# Mutations in an antibody Fv modelled against a bacterial DUF2442 domain-containing protein

Target sequence: MLKVKNVIANDDYTLFVELSDGRSGIFDVKPYLEKGVFTQLQDLSYFKQVKPFFCGIVWPNEQDLSADTLVHGLKQVKAA

Starting Fv, with each chain numbered sequentially: VH: EVKLLESGPGLVAPSESLSITCTISGFDLEIAAISWIRQPPGKGLEWLGVIRTLGDTYFNSLFKSRLSITRDNSKSQVFLEMDSLQTDDTAMYYCAKMSYRENLFYWGQGTSVTVSS VL: EIVMTQSPKFMSTSIGDRVNITCKATQNVDNQLTWYQQKPGQSPQALIFLVSKRYTGVPARFTGSGSGTDFTLTINNVKSEDLADYFCLQIESAPATFGSGTKLEIK

Modelled complex:
């Protein structure tokens, strides 16, 4: 099962993500910022409250992204 | 007030498919994760899968090949489909709103499904 | 998958007694542990969430404790209406997993 080991929110609305299978990289959240409940993420202090949870990541008002969604958009940083 | 109500067929013949509808009220389905959970008679609870706020799904690997979860936000409904039912799929089936903040489920009343010829 | 092991499986007790039910996880779930009560013929009802927080309307005689991998539900001054199955739940990591359950009977 793929899960998120660590997530760090950056000031530019990107996330550094480390996955349980050893992959890590940058995920761009900007495409989601206009989608319904995800508009709350535009508040940067709120955006930074993300944590790993269940099968992905979650924000306090229960916006969530799956580990599968993250891996499909992940720009890997530690490829070599 | 969070409420969920399951509606299913009651009786299903072996090898047939199951369809259950979960109708919700008291919260906005667009901001909720909805899980399906079942309880075979006299046995423990089994988590089947979840549909999440963006509509993506995740399934328990034991059931993944037989399951589909979809939703219609305009009707406040979530749908469970399960293929190729056998007698050991007889159970009470629940839909439940997940609360990540509280680490708990808000359960529906359940709907009984019996798989028998 | 995080396996949740409960003990005891069955318990017979008397009104007024103190009962302890334990739940042990195979991996650390921090404080992400919930206790449910399921009375015969009913859906599960939340008792305790986040290890020790009582859900609305739950009597103070139900308390929860523990951390990490070891958790306890305590029922003080058991009453006849406490006849039920009790189980723990974690949703820290998918799949969501439930304890094996404890059937509480009143003598």
């Amino acid at each position: 099962m793929l899960k998120v080991k660590n997530v760090i929110a950056n000031d530019d609305y990107t996330l550094f993500v480390e996955l349980s299978d050893g992959r890590s990289g940058i995920f761009d959240v900007k495409p989601y910022l206009e989608k319904g409940v995800f508009t709350q993420l535009q508040d940067l202090s709120y955006f930074k409250q993300v944590k790993p949870f269940f099968c992905g990541i979650v924000w306090p008002n229960e916006q969530d992204l799956s580990a599968d969604t993250l891996v499909h958009g992940l720009k890997q940083v530690k490829a070599a | 007030e969070v409420k969920l109500l399951e509606s299913g067929p009651g009786l299903v013949a072996p090898s047939e498919s199951l369809s259950i509808t979960c109708t919700i009220s008291g919260f906005d389905l667009e901001i909720a994760a909805i899980s399906w959970i079942r309880q075979p008679p006299g046995k423990g609870l089994e988590w089947l899968g979840v549909i999440r706020t963006l509509g993506d799904t995740y399934f328990n690997s034991l059931f993944k090949s037989r399951l589909s979860i979809t939703r219609d936000n305009s009707k406040s409904q979530v749908f469970l489909e399960m293929d190729s039912l056998q007698t050991d799929d007889t159970a009470m089936y629940y839909c439940a709103k997940m609360s990540y903040r509280e680490n708990l489920f808000y359960w529906g009343q359940g709907t009984s499904v019996t798989v028998s010829s | 998958e995080i396996v949740m092991t409960q003990s005891p499986k069955f318990m017979s007790t008397s009104i007024g007694d103190r009962v302890n039910i334990t739940c042990k996880a195979t991996q650390n779930v921090d404080n992400q542990l919930t206790w449910y009560q399921q009375k015969p013929g009913q859906s599960p009802q939340a008792l305790i969430f986040l290890v020790s927080k009582r859900y609305t309307g739950v009597p103070a005689r139900f308390t929860g404790s523990g951390s990490g991998t070891d958790f306890t539900l305590t029922i003080n001054n058991v009453k006849s209406e406490d006849l039920a199955d009790y189980f723990c739940l974690q949703i820290e990591s998918a799949p969501a997993t439930f304890g094996s359950g404890t059937k509480l009977e009143i003598k």

All structures and binding outcomes described here were computed, and none was measured experimentally.

## 1. Light-chain S93N

Light-chain S93, in CDR-L3, only grazed target K3 and F54. Its mutation to asparagine was predicted to be a probably neutral change. N93 lay against K3 and hydrogen-bonded to it, while heavy-chain R52 lost a hydrogen bond to the target L65 backbone. The starting design remained the parent.

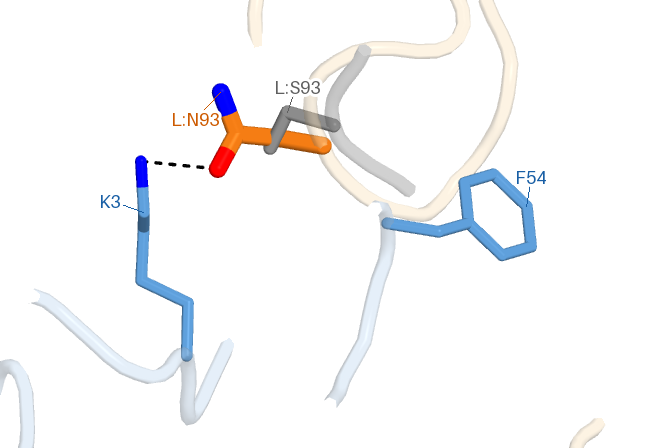
Light-chain S93N beside target K3 and F54, with the old side chain gray, the new one orange and target residues blue. The close-ups each come from a single predicted structure, whose polar contacts are dashed; the discussion ignores those that don't recur across predictions.

## 2. Heavy-chain M98L

Heavy-chain M98, in CDR-H3, rested on target F54. For the M98L variant, the predicted strength of binding persisted. Leucine contacted target F53 instead, suggesting that either hydrophobic side chain suited this aromatic pair. The parent was kept.

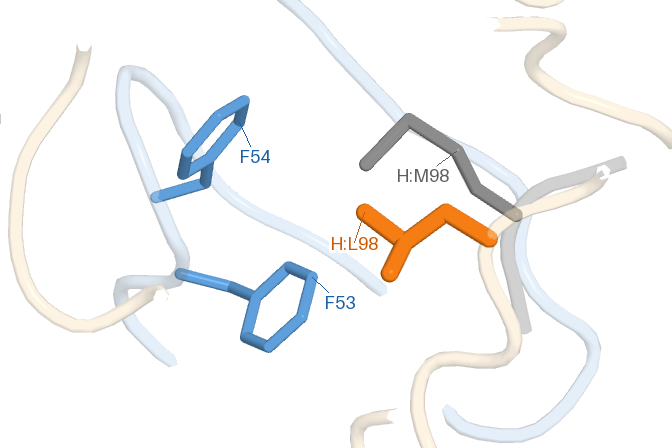
Heavy-chain M98L with target F53 and F54.

## 3. Heavy-chain T53I

Heavy-chain T53, in CDR-H2, hydrogen-bonded to target D64 through both its backbone and its side chain. After T53I, the predicted affinity was higher. Isoleucine gave up those bonds but packed against target F38 and Q63, and heavy-chain I31 gained contact with target E62 and Q63. Burying nonpolar surface against the phenylalanine ring probably outweighed the lost polar contacts. This variant became the parent.

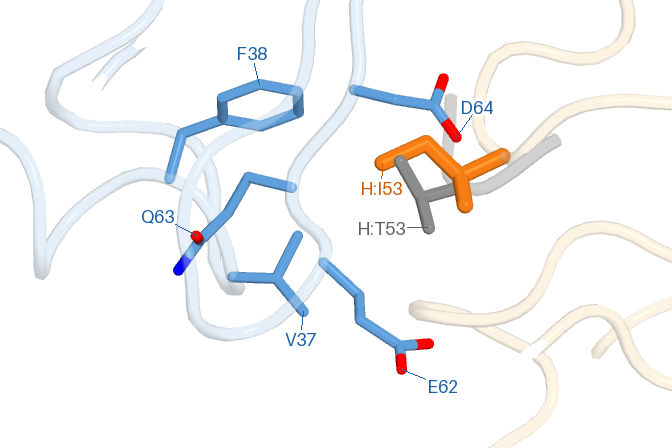
Heavy-chain T53I among target V37, F38, E62, Q63 and D64.

## 4. Light-chain S93D

In the new parent, light-chain S93 lay against target K3. The S93D mutation strengthened the modelled interaction and was carried forward. Aspartate only brushed target K3, F54 and C55, so direct contacts did not explain the gain. A negative charge near the lysine may have contributed.

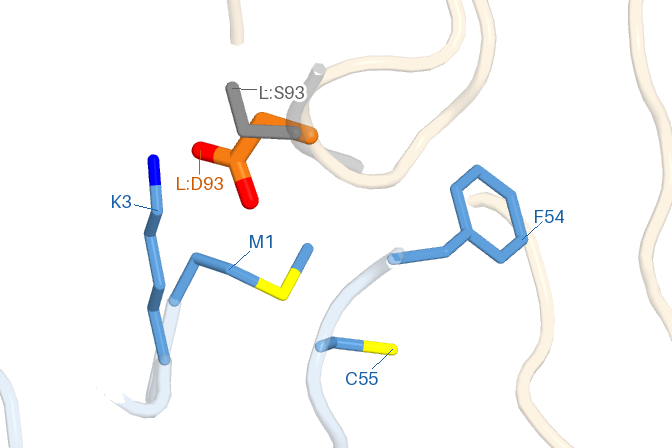
Light-chain S93D near target M1, K3, F54 and C55.

## 5. Heavy-chain Y100S

Heavy-chain Y100, in CDR-H3, contacted target F53, V58, P60 and E62, and its backbone hydrogen-bonded to E62. According to the prediction, the Y100S variant bound better than the parent. Serine retained the F53 and V58 contacts and the backbone bond, while adding a side-chain bond to E62 and a backbone bond to target K51. Removing the ring may have let the loop settle more favorably against the target. The variant became the parent.

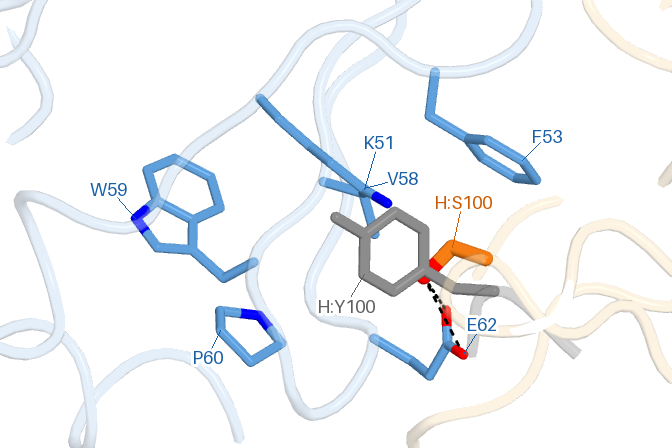
Heavy-chain Y100S with target K51, F53, V58, W59, P60 and E62.

## 6. Heavy-chain S100W

The S100W mutation replaced the heavy-chain serine that bridged target K51 and E62 and touched F53 and V58. It was classified as affinity-reducing in the prediction. Tryptophan extended its packing to target F54, E62 and D64, but lost the backbone bond to K51 and the side-chain bond to E62. Heavy-chain M98 also lost contact with target F53. As with tyrosine, a large ring seemed to hinder the loop's placement despite covering more surface. Serine was retained.

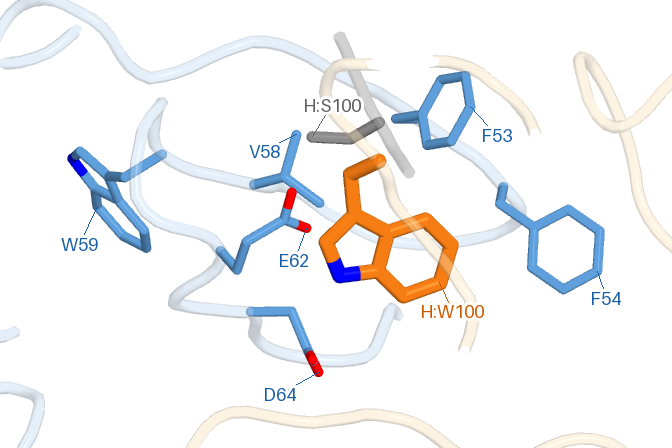
Heavy-chain S100W with target F53, F54, V58, W59, E62 and D64.

## 7. Heavy-chain I31F

Heavy-chain I31, in CDR-H1, touched target V37, E62 and Q63. The model marked I31F as probably a worse binder. Phenylalanine kept only the V37 contact, suggesting that a flat ring fitted this site less well than a compact, branched side chain. The mutation was discarded.

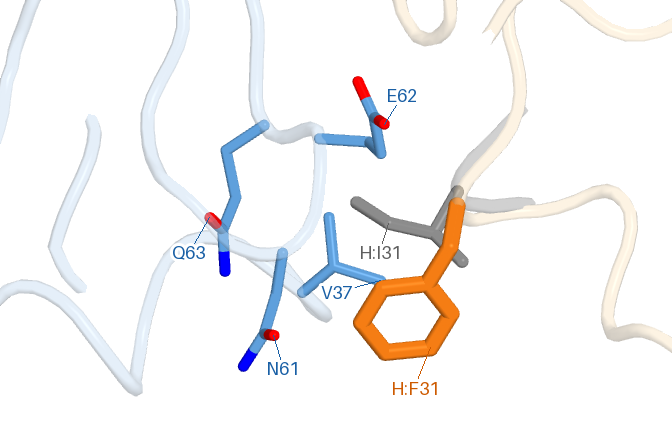
Heavy-chain I31F near target V37, N61, E62 and Q63.

## 8. Light-chain A94V

Light-chain A94, in CDR-L3, sat against target M1, F54 and C55. For the A94V variant, the computed strength of binding held steady. Valine met the same residues, so the site apparently accommodated its extra methyl groups without benefit. Alanine stayed in the parent.

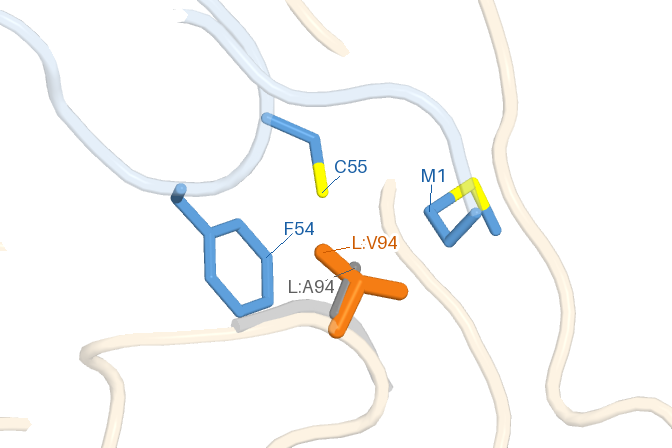
Light-chain A94V against target M1, F54 and C55.

## 9. Heavy-chain R52M

Heavy-chain R52, in CDR-H2, packed against target D64 and S66, but no longer made the salt bridge to D64 seen in the starting design. After R52M, the expected affinity was higher. Methionine kept both contacts and added target C55. Nearby, the heavy-chain I53 backbone bonded to D64, while heavy-chain D56 packed against S66 and bonded to target T69. A flexible, neutral side chain probably filled the space without the cost of burying an unpaired charge. This variant became the parent.

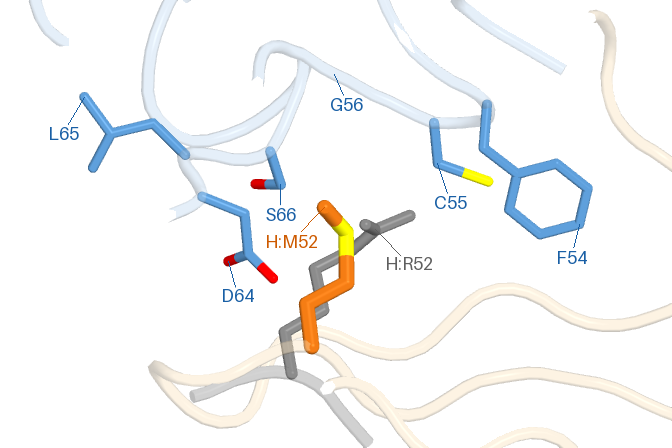
Heavy-chain R52M with target F54, C55, G56, D64, L65 and S66.

## 10. Light-chain E92Y

Light-chain E92, in CDR-L3, formed a backbone-to-backbone hydrogen bond with target F54. The E92Y mutation left the predicted interaction essentially unchanged. The Y92 backbone bonded to target K3 instead, so the side chain itself seemed to matter little. The parent was kept.

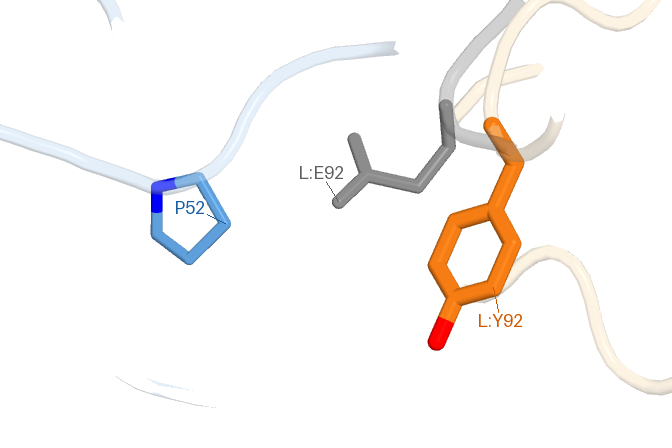
Light-chain E92Y near target P52.

## 11. Light-chain D93N

By this stage, light-chain D93 lay against target K3 and formed a salt bridge with it. According to the prediction, the D93N variant bound about as well as the parent. Asparagine preserved the packing and substituted a hydrogen bond. The charge therefore seemed dispensable in this background, leaving the earlier gain from aspartate uncertain in origin. D93 was retained.

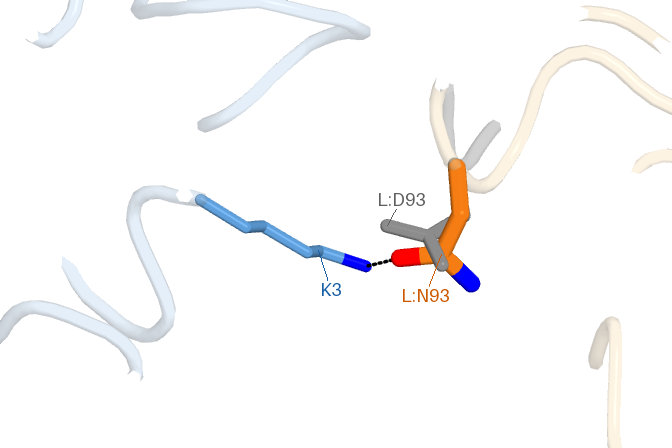
Light-chain D93N beside target K3.

## 12. Heavy-chain R101I

Heavy-chain R101, in CDR-H3, rested on target P60 and hydrogen-bonded to its backbone and to target N61. R101I was classified as affinity-neutral in the prediction. Isoleucine scarcely reached target P60 and E62, suggesting that the arginine's bonds had offered little net advantage over bonds to water. The parent was unchanged.

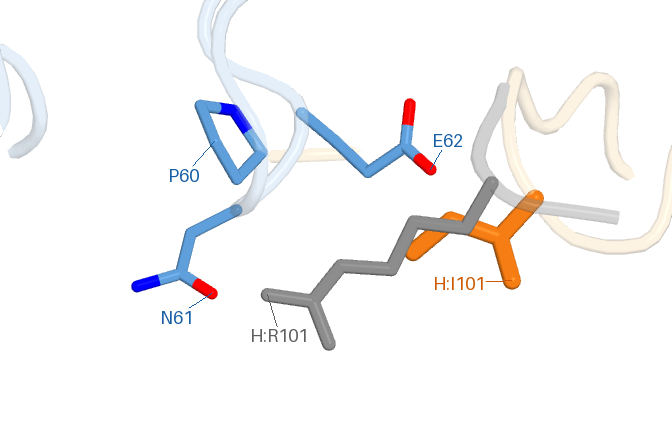
Heavy-chain R101I near target P60, N61 and E62.

## 13. Heavy-chain S100G

Heavy-chain S100 still touched target F53 and V58 and bonded to K51 and E62. The model marked S100G as probably a neutral change. Glycine lost the side-chain contacts but kept both backbone bonds, and heavy-chain S99 and R101 gained bonds to target E62. Taken with tyrosine and tryptophan, this suggested that small size and backbone placement mattered more than the serine hydroxyl. Serine was kept.

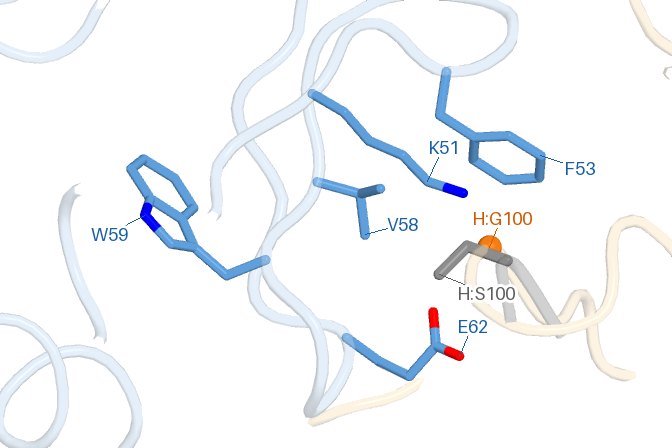
Heavy-chain S100G with target K51, F53, V58, W59 and E62.

## 14. Heavy-chain L54M

Heavy-chain L54, in CDR-H2, packed against target Y32 and F38. For the L54M variant, the modelled strength of binding was maintained. Methionine reached both rings, apparently supplying equivalent hydrophobic contact. The mutation was not adopted.

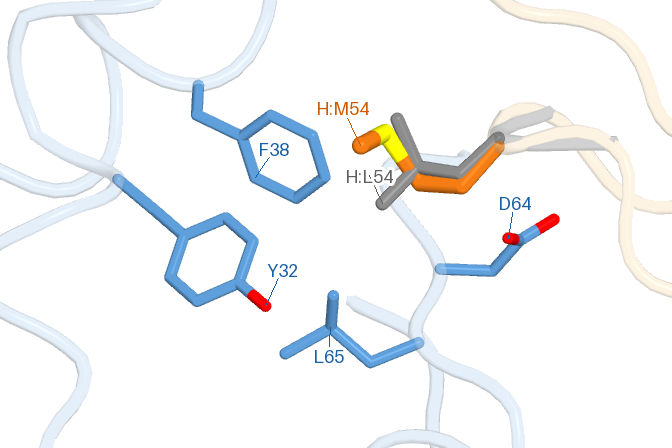
Heavy-chain L54M with target Y32, F38, D64 and L65.

## 15. Heavy-chain L54I

The L54I mutation replaced the same heavy-chain leucine lying against target Y32 and F38. The predicted affinity was about the same afterwards. Isoleucine touched only F38, suggesting that contact with Y32 was dispensable. Leucine remained.

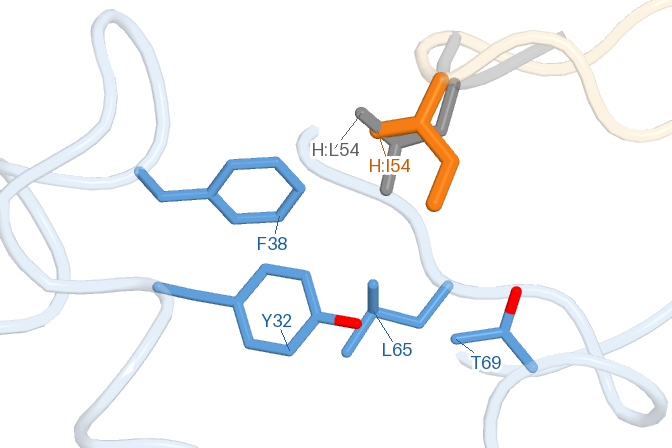
Heavy-chain L54I with target Y32, F38, L65 and T69.

## The final design and the target's preferences

The best design combined heavy-chain R52M, T53I and Y100S with light-chain S93D. It was predicted to bind far better than the starting Fv, with a confidently modelled interface.

Final sequence: VH: EVKLLESGPGLVAPSESLSITCTISGFDLEIAAISWIRQPPGKGLEWLGVIMILGDTYFNSLFKSRLSITRDNSKSQVFLEMDSLQTDDTAMYYCAKMSSRENLFYWGQGTSVTVSS VL: EIVMTQSPKFMSTSIGDRVNITCKATQNVDNQLTWYQQKPGQSPQALIFLVSKRYTGVPARFTGSGSGTDFTLTINNVKSEDLADYFCLQIEDAPATFGSGTKLEIK

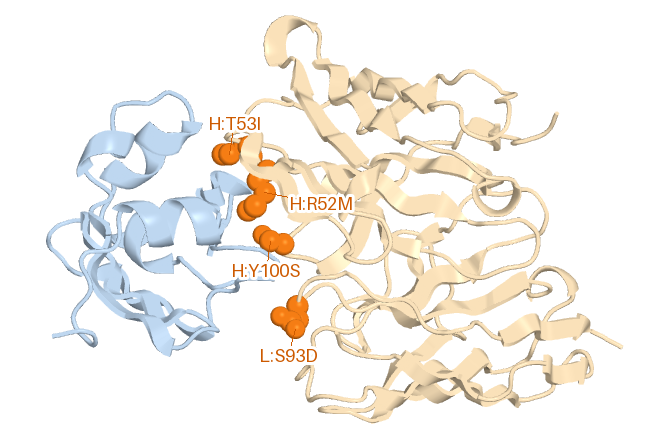
The final complex, with the target pale blue, the binder pale orange and the side chains that differ from the start as orange spheres.

The predictions favored hydrophobic side chains against the target's aromatic patches. Target F53 and F54 were covered by heavy-chain M98 and light-chain I91, with heavy-chain W47 and V50 and light-chain A94 and A96 also meeting F54. Target F38 was served by isoleucine at heavy-chain 53 and by leucine, methionine or isoleucine at 54. Methionine was preferred to arginine at heavy-chain 52, against target C55, D64 and S66.

The favored polar arrangement had a small residue at heavy-chain 100, with its backbone bonded to target K51 and E62. Aspartate, or asparagine in the final background, suited light-chain 93 beside target K3. Heavy-chain D56 and Y58 bonded to the target's S66–T69 stretch, although neither was varied.

The predictions argued against large aromatic residues at heavy-chain 100 and against phenylalanine in place of heavy-chain I31. Additional contacts alone did not ensure a predicted gain: a side chain that let its loop fit the target appeared to count for more.